The target is L-threonylcarbamoyladenylate synthase from a Candidatus Rokubacteria bacterium.

Target sequence: MARRSPPRWKTARGASPTSSSRAADEAVATAVVRVDPVAPDERVLGEAARVLRRGGLVAFPTETFYGLGAAALDRGAVRRVFEVKDRPASMPLLVLVDSETMVRRVASDIPARARELMARHWPGALTLVLRAAAGVPAELTSGTGTVGVRLPAHATARALVRALGAPVTAPSANPTGAEPPTTAGAVLAHFGDALDLVLDGGPTPGGAASTVVDVTVDPPRVIRQGAITLGS

Starting minibinder: MIFGISKYKHPSFLSEGEVYNLIKNLAEKVARTGAFEELKEEVEALDNPKHKEFFEFVARKVEKRLEEMRRRQ

Co-folded model of the target and the binder:
């Protein structure tokens, strides 16, 4: 488990690490698989979904940056996301869904105003903060009792969630504090072989992050203004 | 207070790009002023435990970035 002291891997210079090249040759290297960003191959998505089901980490393109995916309801996989990103425990993870039905797996309540915003802006760059359902790992919410949820516009991201049949985490695929990546090469430059799979869907546009709206309060509160402007 | 850390929003409101820019901008300000100890003092003074934890992380990243900046120059 990640700890507040410096991670051991940052300071390890012992004899054991000096033999690591053999492991990389056999099974340790991150797999990189090309995917059509508009019409992703179902076989590739099926393989990515199997990686997620085993608790693996998959980087994938979105409409802004590459995201770092874990099965959001898998506590061990969520902890791995925090570890590889060096992400502070105080920064909750947002999750991607493929439908309102899947929202119910992570949210205990969907207010009428949330449904209106979903209908108007999803698929798209709107994240709704909802009260978390009982099965959502506390690490994912950072203990807040709420979860950010988005139905992504990017075809590969949406198809990956559908192939898993469950919500997927989607912080940008970089160590926390590093520049968010827009290419598979930048993801690999950040992580080396720490991930299990990278879906290379070509460059993403970058740009503004999603707009975040807290719908646990009435009226809803814009927490972060991003690409989508509300009220029109 | 030189940095005004107490005025920042809770980290759940920051995008990944905003965290990147925050660390970059603080490191540049520390490089100009030499005030890294004062940055740490502002962080230690934070009341909200999650706020404090986040900015302890930020201070560590600022220090690391300062070291990288010195090695390039």
């Amino acid at each position: 488990m990640a700890r507040r002291s410096p991670p051991r891997w940052k300071t390890a210079r012992g004899a054991s690490p000096t033999s690591s090249s053999r492991a990389a040759d056999e099974a340790v290297a991150t797999a990189v698989v090309r995917v059509d960003p508009v019409a992703p191959d179902e076989r590739v998505l099926g393989e990515a979904a199997r990686v997620l089901r085993r608790g693996g980490l998959v980087a994938f393109p979105t409409e802004t940056f590459y995201g770092l995916g874990a099965a959001a309801l898998d506590r061990g996989a969520v902890r791995r996301v925090f570890e590889v990103k060096d992400r502070p425990a105080s920064m909750p993870l947002l999750v991607l869904v493929d439908s309102e039905t899947m929202v119910r797996r992570v949210a205990s309540d969907i207010p009428a105003r949330a449904r209106e915003l979903m209908a108007r802006h999803w698929p798209g760059a709107l994240t709704l903060v909802l009260r978390a359902a009982a099965g959502v790992p506390a690490e994912l919410t950072s203990g807040t009792g709420t979860v950010g949820v988005r139905l992504p516009a990017h075809a590969t991201a949406r198809a990956l969630v559908r192939a898993l049949g469950a919500p997927v985490t989607a912080p940008s695929a970089n160590p926390t504090g590093a520049e968010p990546p827009t290419t598979a090469g930048a993801v690999l430059a950040h992580f080396g072989d720490a991930l299990d799979l990278v879906l290379d869907g070509g460059p993403t546009p970058g740009g503004a992050a999603s707009t975040v709206v807290d719908v646990t309060v009435d009226p809803p509160r814009v927490i972060r203004q991003g690409a989508i402007t509300l009220g029109s | 207070m030189i940095f005004g850390i107490s005025k920042y929003k809770h980290p759940s409101f920051l995008s990944e790009g905003e965290v990147y820019n925050l660390i970059k901008n603080l490191a540049e300000k520390v490089a100009r002023t030499g005030a890294f100890e004062e940055l740490k003092e502002e962080v230690e003074a934070l009341d909200n435990p999650k706020h404090k934890e986040f900015f302890e992380f930020v201070a560590r990243k600022v220090e690391k970035r300062l070291e990288e900046m010195r090695r390039r120059q």

Every structure and binding outcome here is a computed prediction, and none has been measured.

## Mutant 1: G17R and F57Y

The starting binder is our parent sequence. Its G17, in helix 1, grazes target P180, while F57, in helix 3, packs against target D86, P88 and T176. The predicted effect of G17R with F57Y on binding is strongly unfavorable, so neither is kept.

R17 forms a salt bridge with target E179, and Y57 hydrogen-bonds to the backbone of D86 and T176. These look like gains, so the contacts don't explain the drop.

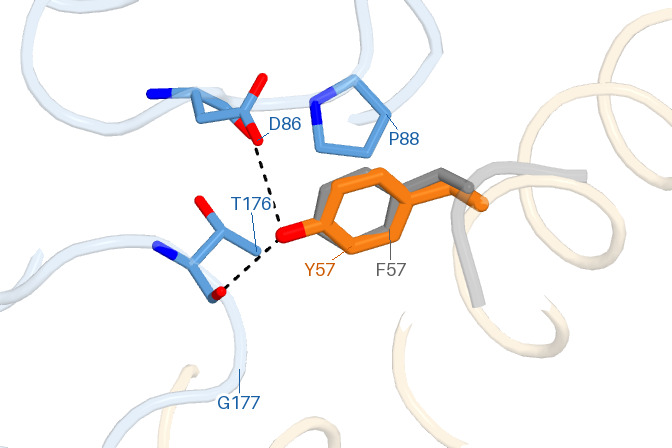
F57Y beside target D86, P88, T176 and G177, with the old side chain gray, the new one orange and target residues blue. Here and below, any dashes link polar atoms that lie close in one sampled model; only those that persist from model to model count as bonds in the text.

## Mutant 2: I23L and F57Y

Binder I23, in helix 1, rests on target G177, and F57 lies against D86, P88 and T176. When you put I23L and F57Y into the binder, predicted affinity falls, and the parent sequence stays.

L23 still touches G177, and Y57 keeps the ring's packing while adding hydrogen bonds to the target backbone. Both tyrosine mutants lose, perhaps because the hydroxyl gives up water for little return, but neither tests F57Y alone.

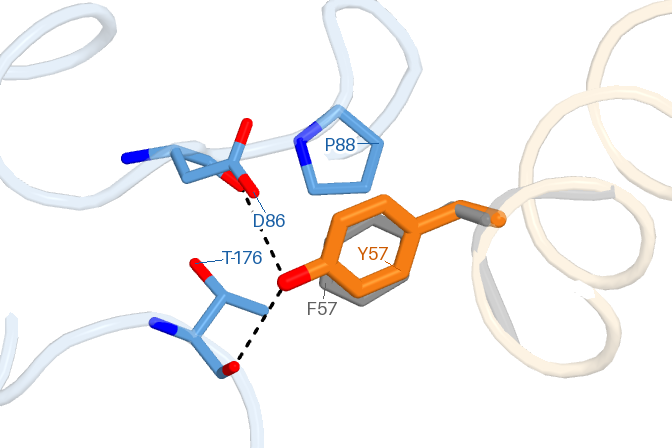
F57Y with target D86, P88 and T176.

## Mutant 3: S12N

S12, in the binder's N-terminal loop, touches target P92. The S12N variant's predicted engagement with the target remains steady, and it is not adopted.

N12 makes the same contact, suggesting that either small polar side chain fits here.

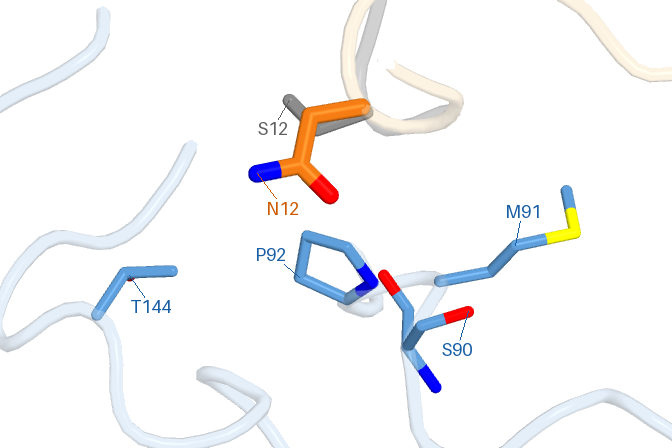
S12N with target S90, M91, P92 and T144.

## Mutant 4: F54N and F57L

In binder helix 3, F54 sits on target M91, and F57 covers D86, P88 and T176. Computationally, the binder carrying F54N and F57L binds far worse than the parent sequence, and it is dropped.

N54 trades the M91 packing for a hydrogen bond to target S90, and L57 reaches only P88. Binder S12 also loses P92, and K50 loses its bond to the target S142 backbone. Removing so much nonpolar contact is a plausible cause, though the blame can't be divided.

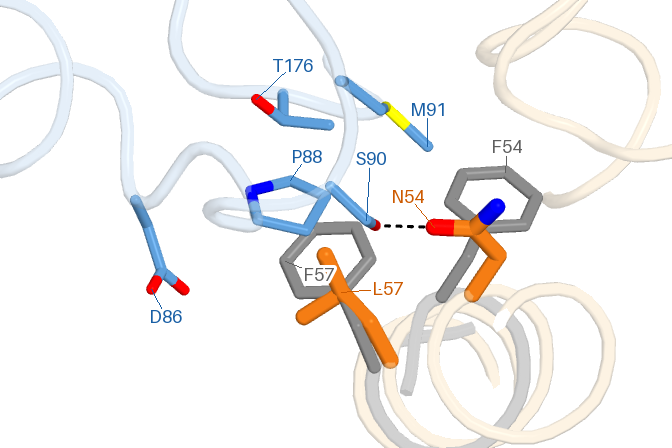
F54N and F57L with target D86, P88, S90, M91 and T176.

## Mutant 5: F13V and F57N

Binder F13, in the loop, packs against target I223, and F57 against D86, P88 and T176. The predicted effect of F13V with F57N is neutral, leaving the parent sequence in place.

V13 still reaches I223, while N57 touches P88 and hydrogen-bonds to the D86 backbone. Binder K50 and E53 pick up contacts along target P88 to S90. The new interactions may offset the missing rings.

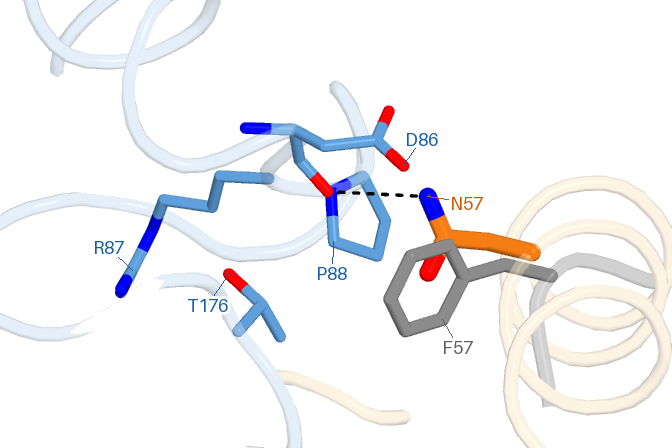
F57N with target D86, R87, P88 and T176.

## Mutant 6: F57I

Here only binder F57 changes, the ring spanning target D86, P88 and T176. With F57I in the binder, predicted affinity falls, so phenylalanine stays.

I57 touches only P88, although K50 and E53 gain the same contacts as in mutant 5. Isoleucine probably offers neither the ring's reach nor asparagine's hydrogen bond, so hydrophobicity alone seems insufficient.

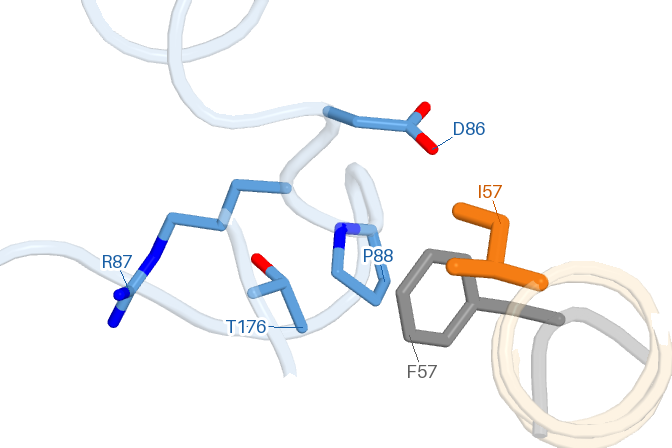
F57I with target D86, R87, P88 and T176.

## Mutant 7: F54Y

Binder F54 packs against target M91. The F54Y variant's modelled engagement with the target fades, and it is set aside.

Y54 still touches M91, and its hydroxyl gains no hydrogen bond to the target. An unpaired polar group beside a methionine could be costly, though the contacts show no clear cause.

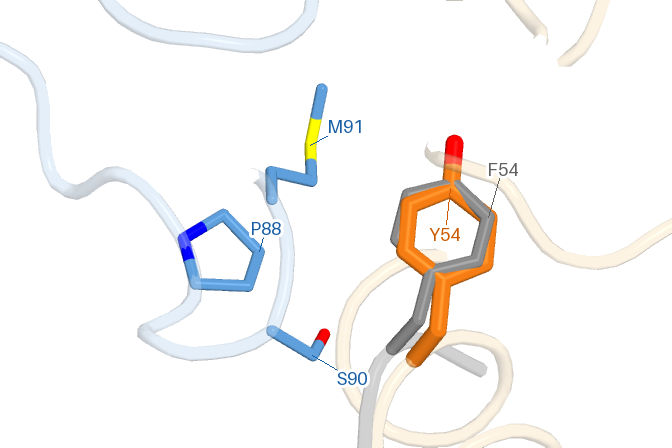
F54Y with target P88, S90 and M91.

## Mutant 8: E16D

Binder E16, in helix 1, forms salt bridges with target K85 and R87 and touches S172. Computationally, the binder carrying E16D binds better, and it becomes the parent sequence.

D16 keeps both salt bridges and adds hydrogen bonds to the side chain and backbone of S172, although binder I23 slips off target G177. One methylene shorter, aspartate seems to fit this polar site more neatly.

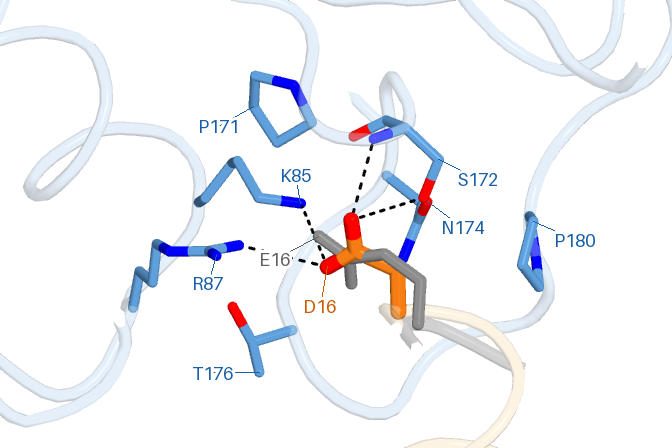
E16D with target K85, R87, P171, S172, N174, T176 and P180.

## Mutant 9: D16R and K50V

Binder D16 engages target K85, R87 and S172. K50, in helix 3, lies on target S90 and hydrogen-bonds to the S142 backbone. The predicted effect of D16R with K50V is severely unfavorable, and both are discarded.

The binder has no reliable modelled placement, so there are no new contacts to read. A bulky cation facing K85 and R87 is the natural suspect, but K50V may contribute.

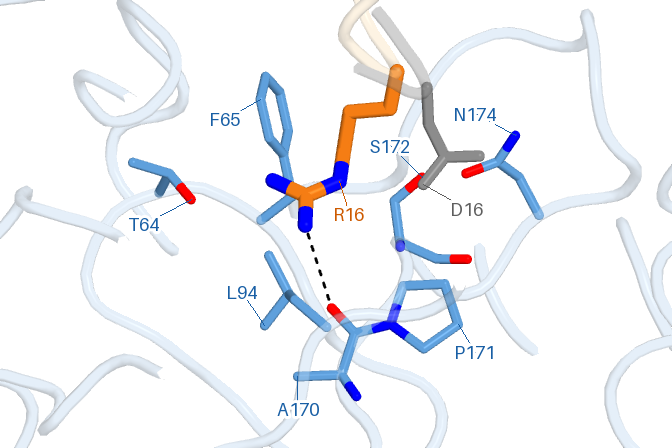
D16R with target T64, F65, L94, A170, P171, S172 and N174.

## Mutant 10: E18D and K50T

Binder E18, in helix 1, only brushes target R224, while K50 contacts S90 and S142. When you put in E18D and K50T, predicted affinity holds, and the parent sequence is unchanged.

D18 stays at the fringe of R224, and T50 just grazes S90, with no bond to S142. Lysine's contacts appear dispensable, at least in this pairing.

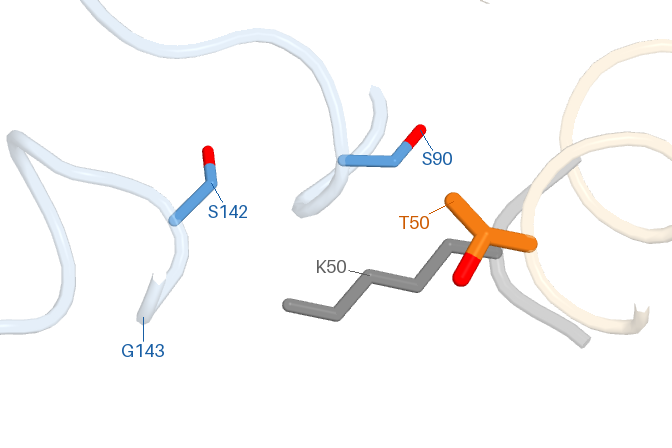
K50T with target S90, S142 and G143.

## Mutant 11: S6G

Binder S6, in the N-terminal loop, has no lasting contact with the target. The S6G variant's predicted engagement strengthens, making it the new parent sequence.

G6 makes no steady contact either, but the loop changes further along. Binder S12 swaps its P92 packing for a hydrogen bond to the target S90 backbone, and F13 gains target P92 and V212. Glycine permits backbone angles that serine disfavors, which may let the loop settle better.

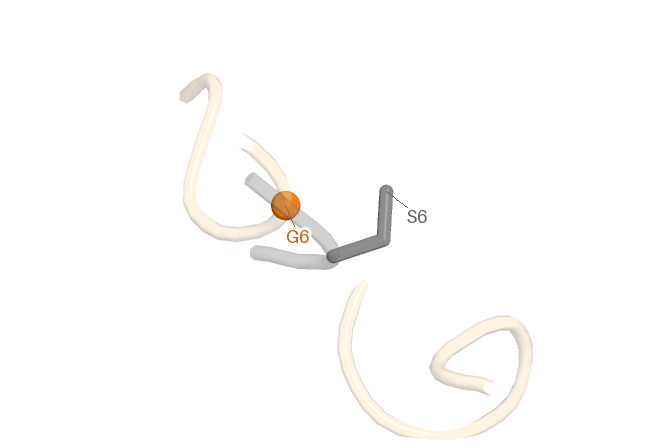
S6G, with no target residue near enough to draw.

## Mutant 12: H10Y

Binder H10, in the same loop, now packs against target I223. Computationally, the binder carrying H10Y binds less well than the parent sequence, so histidine stays.

Y10 has no stable target contact. Binder S12 also loses its bond to S90, and F54 comes off M91. The larger ring may unsettle the loop and, through it, helix 3.

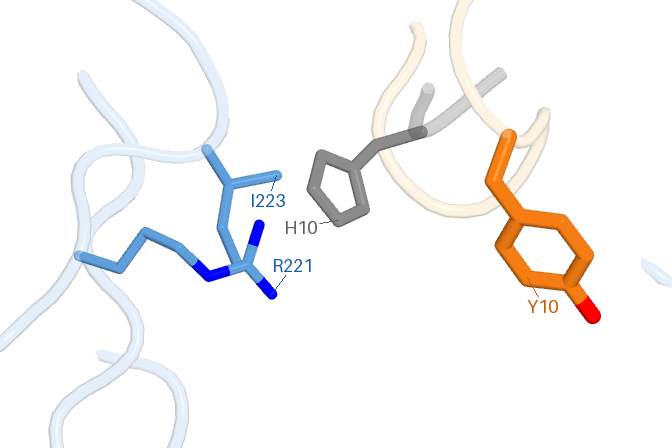
H10Y with target R221 and I223.

## Mutant 13: F13Y and F54V

Binder F13 now sits among target P92, L94, V129, V212 and I223, with its backbone hydrogen-bonded to R224. Binder F54 rests on M91. The predicted effect of F13Y with F54V is favorable, and both join the parent sequence.

Y13 keeps P92, L94, I223 and the R224 bond but loses V129 and V212, while V54 still packs against M91. Binder I23 regains target G177, and K50 and E53 add hydrogen bonds to target S90 and A89. A smaller nonpolar residue at 54 might let helix 3 sit closer, but neither mutation can be credited alone.

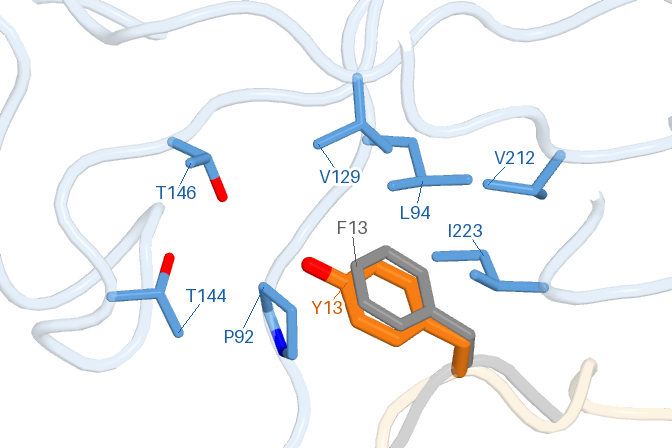
F13Y with target P92, L94, V129, T144, T146, V212 and I223.

## Mutant 14: E18A and E53D

Binder E18 now packs against target R224, and E53, in helix 3, hydrogen-bonds to A89 and S90. With E18A and E53D in the binder, predicted affinity holds, and neither is carried forward.

A18 loses R224. D53 keeps its bonds to S90 but not A89, and binder K50 loses its backbone bond to S90. The lost contacts seem to matter little.

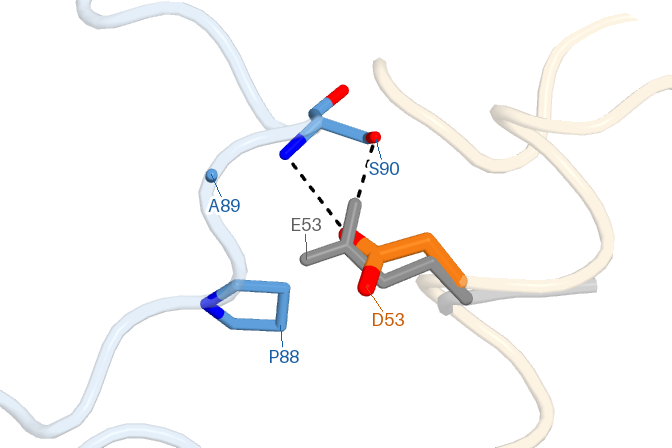
E53D with target P88, A89 and S90.

## Mutant 15: D16G

In the current parent sequence, D16 forms a salt bridge with target K85 and hydrogen bonds with S172. The D16G variant's predicted engagement remains steady, and aspartate is retained.

G16 merely skims target S172, A178 and P180, so the contacts don't explain the tie. Perhaps the acid's bonds only just repay the cost of shedding water, and E16D helped partly by removing a side chain that was too long.

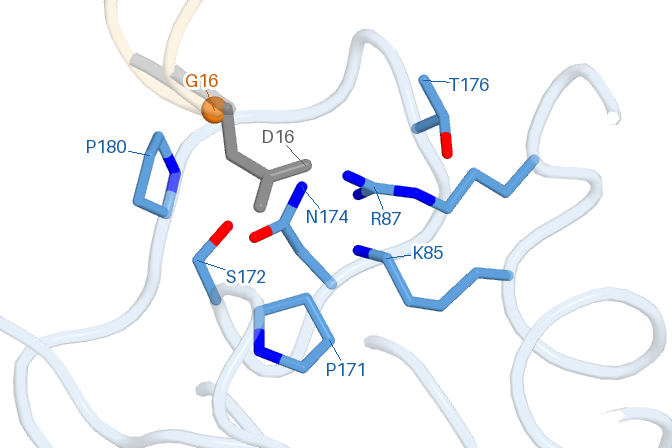
D16G with target K85, R87, P171, S172, N174, T176 and P180.

## Mutant 16: K61A

Binder K61, in helix 3, forms a salt bridge with target D86. Computationally, the binder carrying K61A binds comparably to the parent sequence, which stays as it is.

A61 has no steady target contact. Salt bridges exposed to water often contribute little, and this may be one of them.

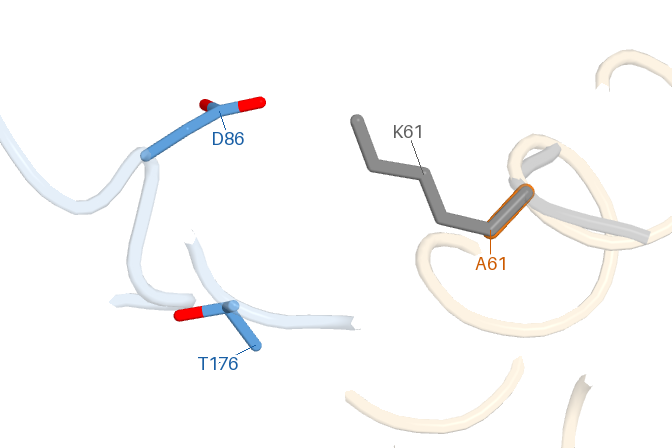
K61A with target D86 and T176.

## Mutant 17: V19P and K50A

Binder V19, in helix 1, lightly touches target M91, T176 and G177, while K50 engages S90 and S142. The predicted effect of V19P with K50A is strongly unfavorable, and the pair is dropped.

P19 packs against M91 and T176, A50 hardly reaches S90, and the binder shifts on the target. Binder H10 and P11 find new contacts, but S12 loses S90 and Y13 loses P92 and L94. Proline lacks a backbone NH and may distort helix 1. It is the likelier cause, since K50T was tolerated, though neither mutation is tested alone.

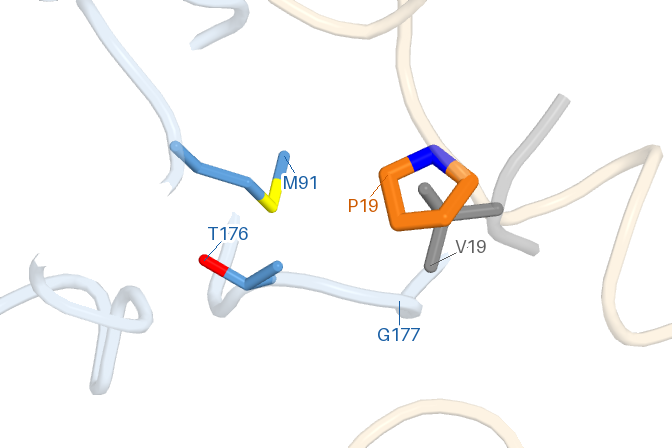
V19P with target M91, T176 and G177.

## What this target wants

The best design overall is mutant 13, carrying S6G, F13Y, E16D and F54V. It is predicted to bind far better than the start, with a confidently modelled interface.

Final sequence: MIFGIGKYKHPSYLSDGEVYNLIKNLAEKVARTGAFEELKEEVEALDNPKHKEVFEFVARKVEKRLEEMRRRQ

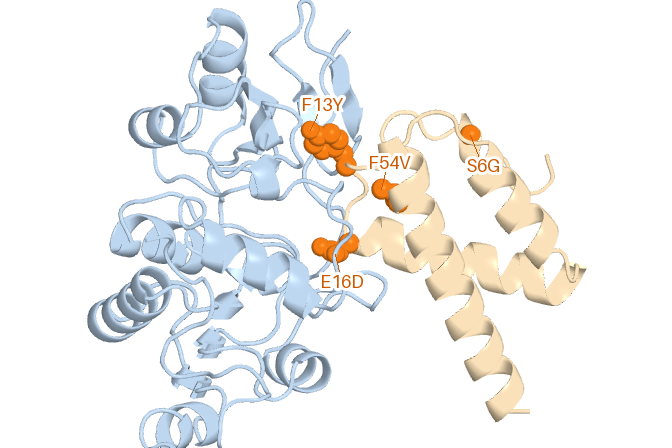
The final complex, with the target pale blue, the binder pale orange and side chains that differ from the start as orange spheres.

In the binder's loop, the predictions favor glycine at 6 and histidine over tyrosine at 10, against target I223. Position 12 accepts a small polar residue. At 13, the best designs place an aromatic ring on the nonpolar patch around target P92, L94 and I223, although valine was tolerated in an early pairing.

In helix 1, they favor a short side chain at 16, near target K85 and S172: aspartate beats glutamate, and glycine later matches aspartate. Binder Y20 lies along target G177 to P180 but was never varied.

In helix 3, they favor a nonpolar residue at 54 against target M91, with valine in the best design. At 57 they favor keeping phenylalanine across target D86, P88 and T176, where only asparagine, paired with F13V, kept pace. The charged residues at binder 18, 50, 53 and 61 each tolerated a replacement.

The predictions argue against tyrosine at 10 or 54 and isoleucine at 57. With less certainty, because they come from paired mutations, they also disfavor arginine at 16 or 17, proline at 19, asparagine at 54, and tyrosine or leucine at 57. An extra hydrogen bond or salt bridge does not by itself signal better predicted binding.